The target is a cupin type-2 domain-containing protein.

Target sequence: MIIRDYRFLPVTEEGAEDTEKVVLIGEEEGASNFIMRVFRIIPGGFTPYHKHNWEHEVYVLRGEGTVKIAGKSEPIKQRDAVFIPPNIKHQFINTGNEILEFICVVPARKP

Starting minibinder: SVSPEEAADRMRGNPQAQRTFRGLLRLERFAKASDRSPEEREKILAVHRSVARDFIAENFSPNSEDARYYRRVFGLN

This is the structural model for those sequences.
């Protein structure tokens, strides 16, 4: 199955700014273990500063920005990989001049 | 007030810190864009302060002259 026709939707969660997301591969495609998502954040935008009881595996496709993890902020750029352990507060912030776009893989919520 | 070039130059031996600092300058500029509502501006400025505090804590000793300098650069108390 090839996924070609998908649409980004605004992230409306409180604490998000100028962020869009799409679930590329998830339950609708029959994925039972991993959910593949892509985020787009325009300059000055950000995801909420929050945590979950699961890990995130992130790969930066385009742009640059800053990631806040466990009260530490570090720069990120295209081709960086970011691992976020379970129960660690994190936030992605577009501190660059172009769209910040990254793949974010999370576990399926329950087996 | 302090020029952005002067503030960046104090860290010329630390490229990662310089990247974070330049990102903070861009974030402040984005918050102050003329077409933003006061509410949107404050949301972005709150994130800016959060990252600025991390930047200072990660790169300078508490109560050092450099920590005080960058607190003033970012308008932190």
């Amino acid at each position: 199955m090839i996924i070609r026709d998908y649409r980004f939707l605004p992230v409306t969660e409180e604490g998000a700014e100028d962020t869009e997301k799409v679930v590329l591969i998830g339950e609708e495609e029959g994925a039972s273990n991993f959910i593949m998502r892509v985020f787009r954040i325009i300059p000055g935008g950000f995801t909420p500063y929050h945590k979950h009881n699961w890990e995130h595996e992130v790969y930066v496709l385009r742009g640059e920005g800053t990631v806040k993890i466990a009260g530490k902020s570090e720069p990120i750029k295209q081709r960086d990989a970011v691992f976020i352990p379970p129960n660690i507060k994190h936030q992605f912030i577009n501190t660059g001049n172009e769209i910040l776009e990254f793949i974010c893989v999370v576990p399926a919520r329950k087996p | 007030s302090v020029s952005p070039e002067e503030a960046a130059d104090r860290m010329r031996g630390n490229p990662q810190a310089q990247r974070t600092f330049r990102g903070l300058l861009r974030l402040e500029r984005f918050a102050k864009a003329s077409d933003r509502s006061p509410e949107e501006r404050e949301k972005i400025l709150a994130v800016h302060r959060s990252v600025a505090r991390d930047f200072i804590a990660e790169n300078f000793s508490p109560n050092s002259e450099d920590a005080r300098y960058y607190r003033r650069v970012f308008g932190l108390n």

Every structure and effect described here is a computed prediction rather than a measurement.

## Mutant 1: G23L

Binder G23, in helix 2, only grazes target T95. The complex with G23L is likely far looser than with the reference (the best design so far, here the starting one). No reliable pose emerges, possibly because there is too little room here for leucine.

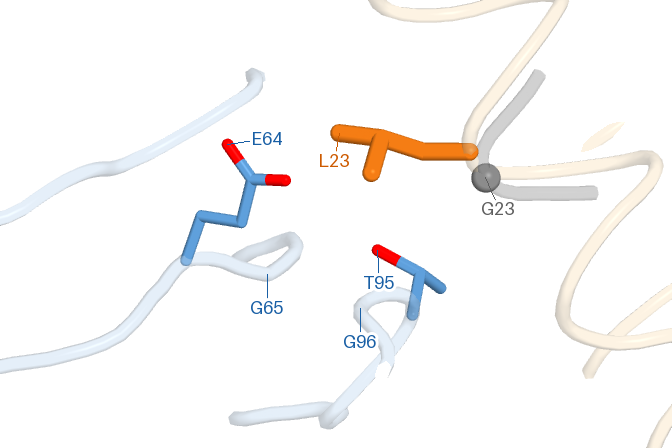
G23L near target E64, G65, T95 and G96, with old side chains gray, new ones orange and target residues blue. Throughout, dashed lines are the polar contacts of just the one model drawn; the discussion ignores those that don't recur across predictions.

## Mutant 2: R26Y, R36H, I44A, E58L

Binder R26 hydrogen-bonds to the backbone of target T95, and R36, in a loop, forms a salt bridge with target D18. In helix 3, I44 rests on target F46, while E58 contacts target K72 and S73. Predicted affinity drops sharply with these replacements. The model cannot place the binder confidently, and no one replacement can be blamed.

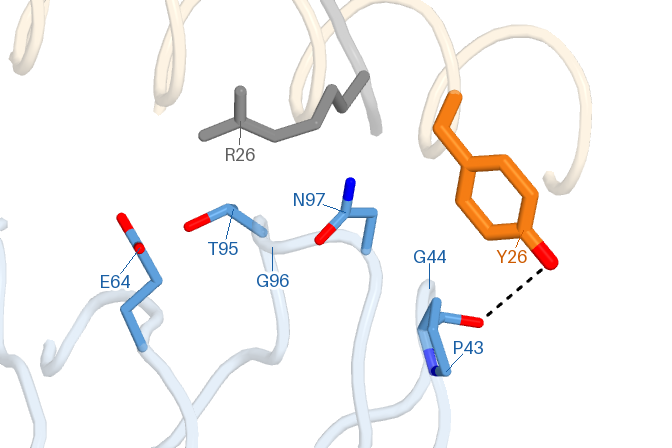
R26Y near target E64, T95, G96 and N97.

## Mutant 3: F30Q

Binder F30, in helix 2, lies against target loop residues P43, G44 and G96. The prediction places F30Q above the reference, so it is carried forward. Glutamine keeps P43 and G44 but gives up G96. A flexible, polar side chain may suit this backbone-rich patch better than a bulky ring.

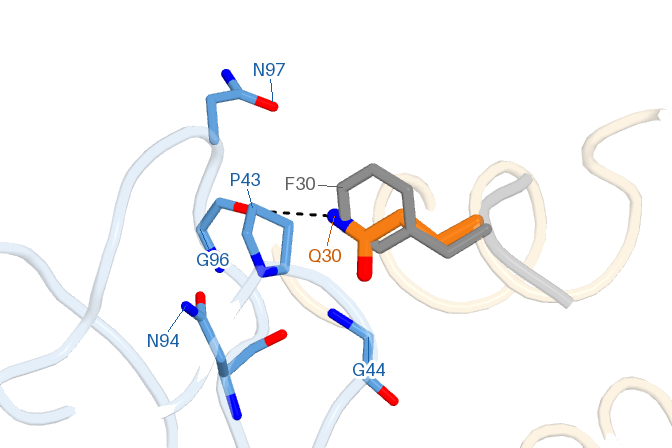
F30Q near target P43, G44 and G96.

## Mutant 4: G23N, E40L, I44L, D54V

Binder G23 grazes target T95, E40 sits near the similarly charged target E17, and I44 now just brushes target G44 and F46. Binder D54, in helix 3, pairs with target K68 and hydrogen-bonds to S73. This combination likely gives a much looser complex, and its pose is uncertain. Losing the aspartate's bonds and crowding position 23 are both plausible causes.

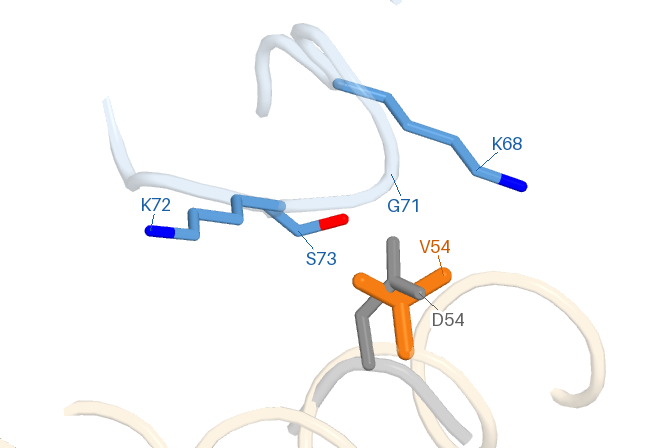
D54V near target K68, K72 and S73.

## Mutant 5: Q16D

Binder Q16, in helix 2, leans on target P75. With Q16D, modelled affinity is much worse. Aspartate still reaches P75, so the contacts do not explain the drop.

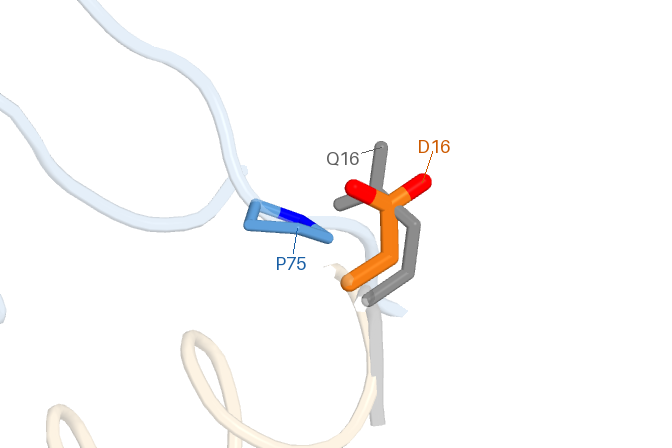
Q16D beside target P75.

## Mutant 6: T20L

Binder T20, in helix 2, makes only glancing contact with target S73 and P75. T20L is computed to fall below the reference. The binder shifts, bringing L20 onto target T95. Binder R19 leaves target P75 and takes over the salt bridge that R26 made with target E64. That rearrangement may cost more than the new packing returns.

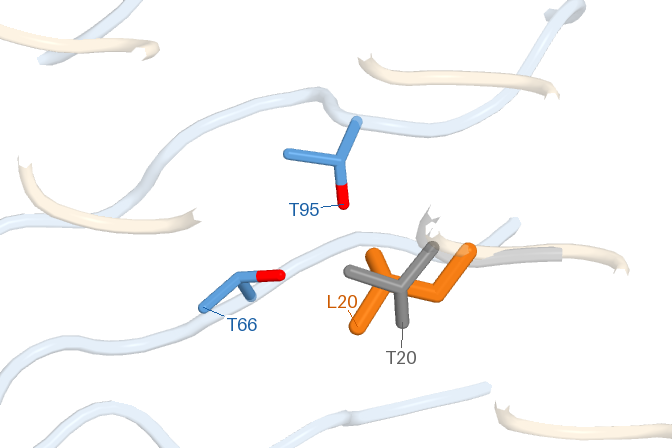
T20L near target T66 and T95, with the two designs superimposed.

## Mutant 7: S50Q

Binder S50, in helix 3, hydrogen-bonds to target K68. The S50Q complex is likely far weaker than the reference. Glutamine hardly reaches K68, and although binder E58 gains a salt bridge with target K72, D54 loses its packing there and R19 leaves target P75. Serine's short reach probably positions the hydrogen bond better.

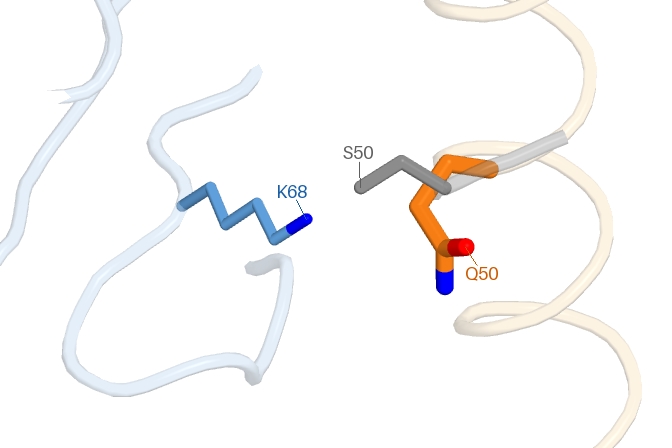
S50Q beside target K68.

## Mutant 8: G23V, L27Q, Q30R, E58L

In helix 2, binder G23 skims target T95, L27 nestles against target G44, I93 and T95, and Q30 covers target P43 and G44. Binder E58 contacts target K72 and S73. Expected affinity falls steeply, and there is no dependable pose. Making L27 polar could spoil a hydrophobic contact, though the other replacements may matter as much.

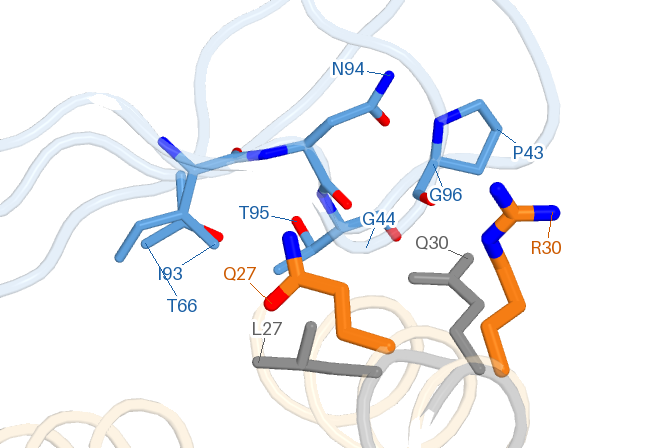
L27Q and Q30R overlaid on the reference pose, near target P43, G44, I93 and T95.

## Mutant 9: Q30N

Binder Q30 rests on target P43 and G44. The model puts Q30N far below the reference. Asparagine hydrogen-bonds to the G44 backbone but loses P43. Binder R26 moves its packing from target T95 toward N97, and R19 leaves target P75. These wider changes may matter more than the shorter side chain itself.

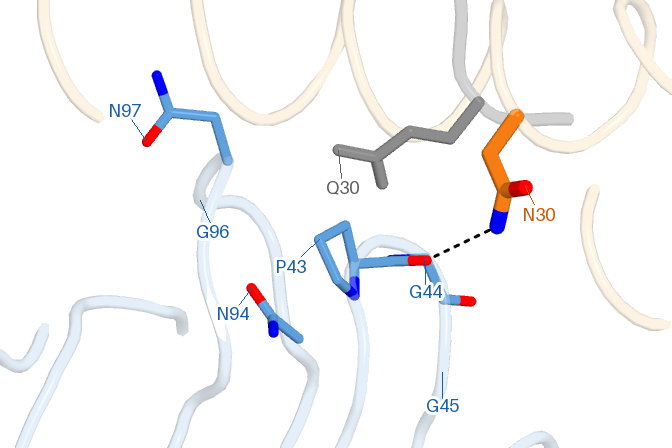
Q30N near target P43 and G44.

## Mutant 10: A8L, E28L, E40Q, E58G

Binder A8 (helix 1) and E28 (helix 2) have no lasting target contact. Binder E40 sits near target E17, and E58 lies on target K72 while bonding to the S73 backbone. The complex with all four replacements is likely tighter, and this mutant becomes the reference.

Q40 now hydrogen-bonds to target E17, while L8, L28 and G58 make no consistent contact. Turning charge repulsion into a hydrogen bond is an appealing explanation, but no mutant isolates it.

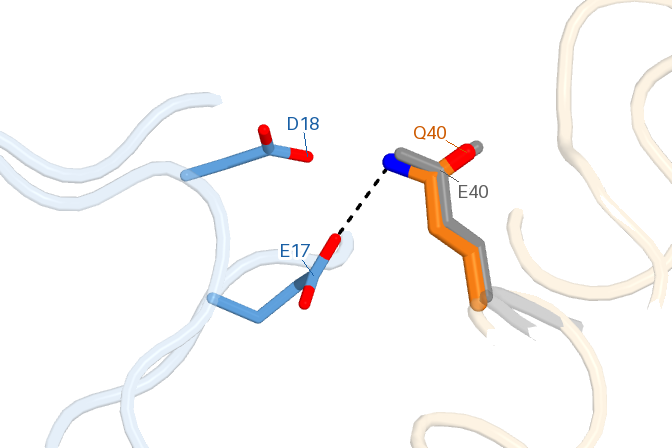
E40Q near target E17 and D18.

## Mutant 11: Q16D, R26Y, Q30A, V47I

Binder Q16 touches target P75, R26 bonds to target E64 and the T95 backbone, and Q30 covers target P43 and G44. Binder V47, in helix 3, sits against target F46 and I93. Predicted affinity is much lower with this set.

D16 and I47 keep the same partners. Y26 lies along target T95, G96 and N97 without either of arginine's bonds, and A30 scarcely reaches its patch. Those losses are likely contributors, though their effects cannot be separated.

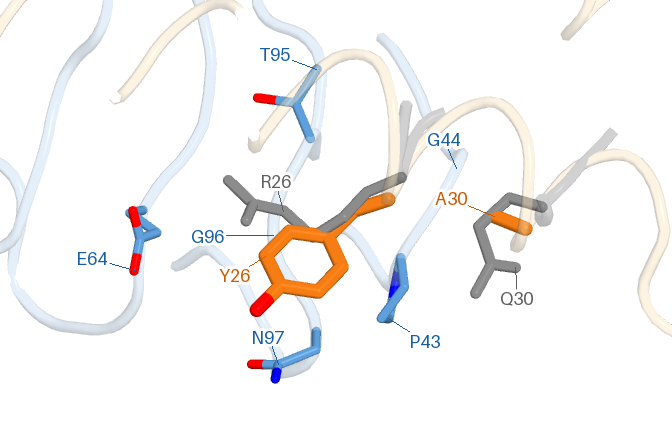
R26Y and Q30A near target P43, G44, E64 and T95.

## Mutant 12: Q16D

Binder Q16 still leans on target P75 in the reference from mutant 10. Here Q16D is predicted to be about level with the reference and is not kept. Aspartate retains P75 and sits near the acidic target E74 without evident cost. The contrast with mutant 5 suggests that its effect depends on the rest of the binder.

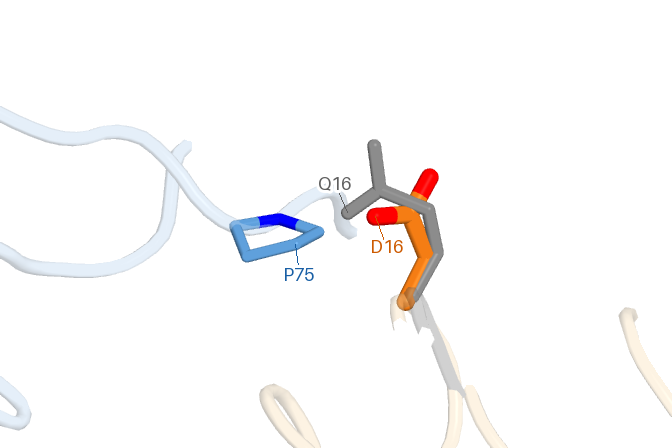
Q16D next to target P75.

## Mutant 13: T20L

Binder T20 again only brushes target S73 and P75. In this background the T20L complex is likely tighter, and the replacement is kept. Leucine settles against target T66 and S73, rather than T95 as in mutant 6. The extra hydrophobic bulk seems to help when the binder can accommodate it without shifting.

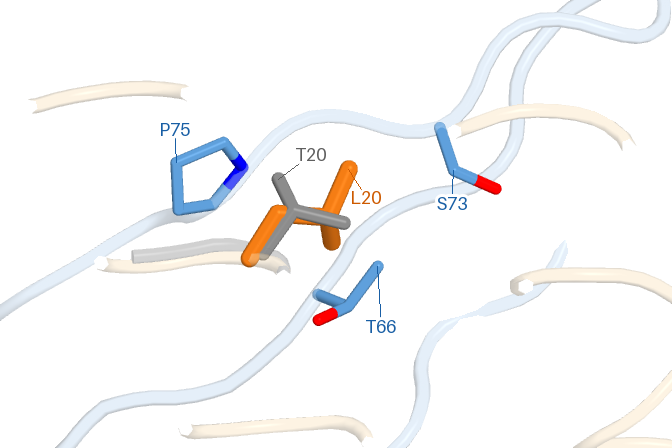
T20L near target T66, S73 and P75.

## Mutant 14: Q30N

Binder Q30 still covers target P43 and G44 in the reference, which now includes L20. Computed affinity is about unchanged with Q30N, so glutamine stays. Asparagine touches G44 and hydrogen-bonds to the P43 backbone. Compared with mutant 9, the updated interface may be better able to absorb the shorter side chain.

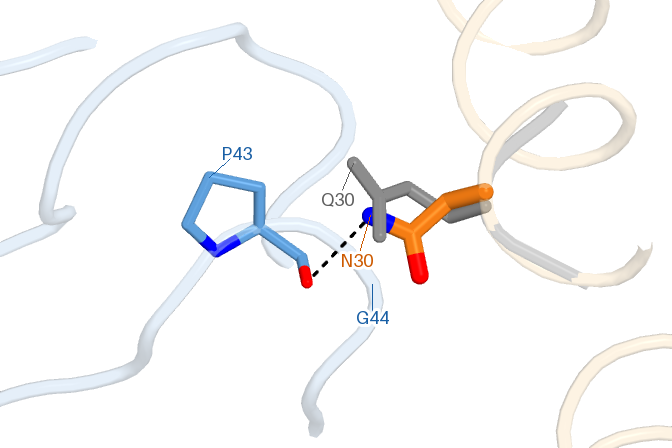
Q30N beside target P43 and G44.

## Mutant 15: V47M

Binder V47 sits against the hydrophobic target residues F46 and I93. The prediction ranks V47M far below the reference. Methionine keeps both and reaches target Q91, while binder K43 gains a salt bridge with target E17. These added contacts do not account for the loss; perhaps the longer chain fits poorly where valine is snug.

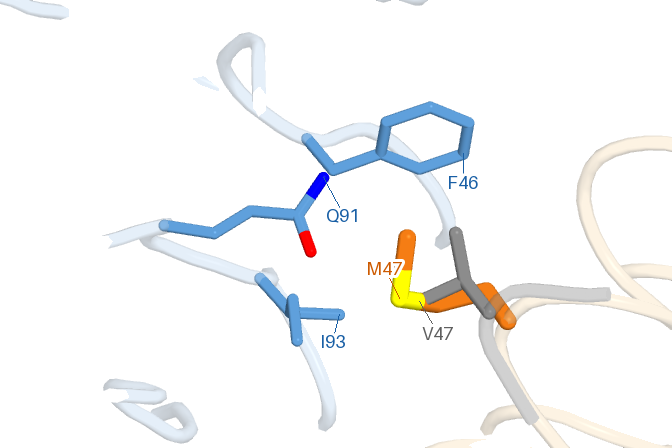
V47M near target F46, Q91 and I93.

## Mutant 16: D54W

Binder D54 forms a salt bridge with target K68, lies against K72 and S73, and hydrogen-bonds to the side chain and backbone of S73. The D54W complex is likely far looser, with no trustworthy pose. Tryptophan removes the charge and adds considerable bulk, which probably dismantles this polar network.

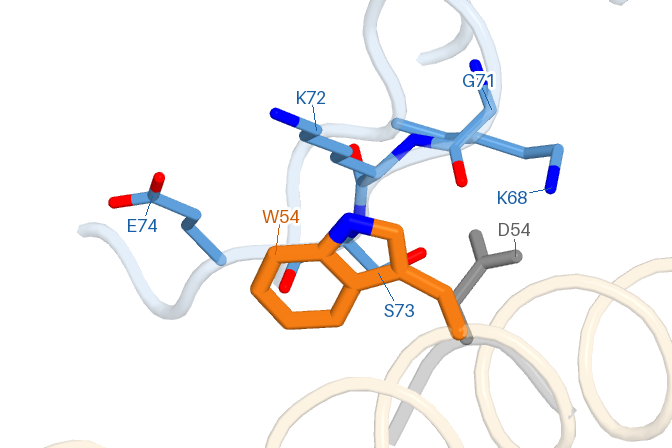
D54W overlaid on the reference pose, near target K68, K72 and S73.

## Mutant 17: K43R

Binder K43, in helix 3, has only marginal contact with target E17 and F46. Modelled affinity stays about the same with K43R, and it is not adopted. Arginine forms a salt bridge with E17, but such a pair may gain little over contact with water.

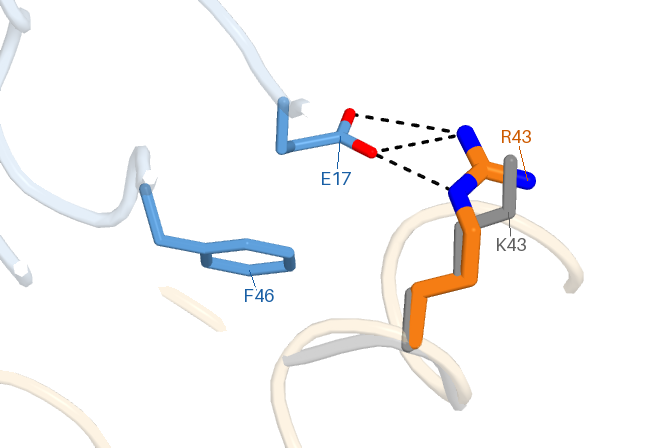
K43R near target E17 and F46.

## The final design and what the target wants

The best design is mutant 13, carrying A8L, T20L, E28L, F30Q, E40Q and E58G. Its interface is modelled with confidence, and it is predicted to bind far better than the starting binder.

Final sequence: SVSPEEALDRMRGNPQAQRLFRGLLRLLRQAKASDRSPEQREKILAVHRSVARDFIAGNFSPNSEDARYYRRVFGLN

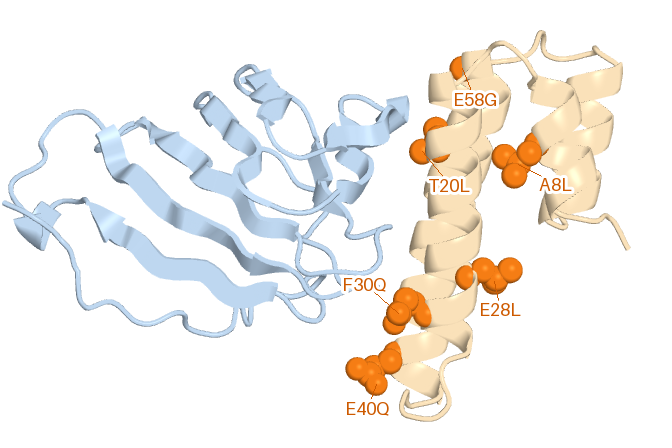
The final complex, with the target pale blue, the binder pale orange and side chains that differ from the start as orange spheres.

The predictions favor moderately sized hydrophobic side chains on binder helices 2 and 3: L27 against target G44, I93 and T95, V47 against target F46 and I93, and L20 against target T66 and S73, provided the pose holds.

Around these, they favor well-matched polar groups. Binder S50 and D54 engage target K68, with D54 also holding S73, and glutamine at binder position 30 suits the target's P43–G44 loop. Binder R26 and R36 pair with target E64 and D18, and neutral Q40 bonds to target E17, although these three positions, like 27, are never changed alone.

The predictions argue against replacing binder G23 with leucine, lengthening S50 or V47 to glutamine or methionine respectively, and putting a bulky ring in place of D54. An extra contact does not guarantee a predicted gain, and replacements at binder positions 16, 20 and 30 are worth retesting whenever the rest of the design changes.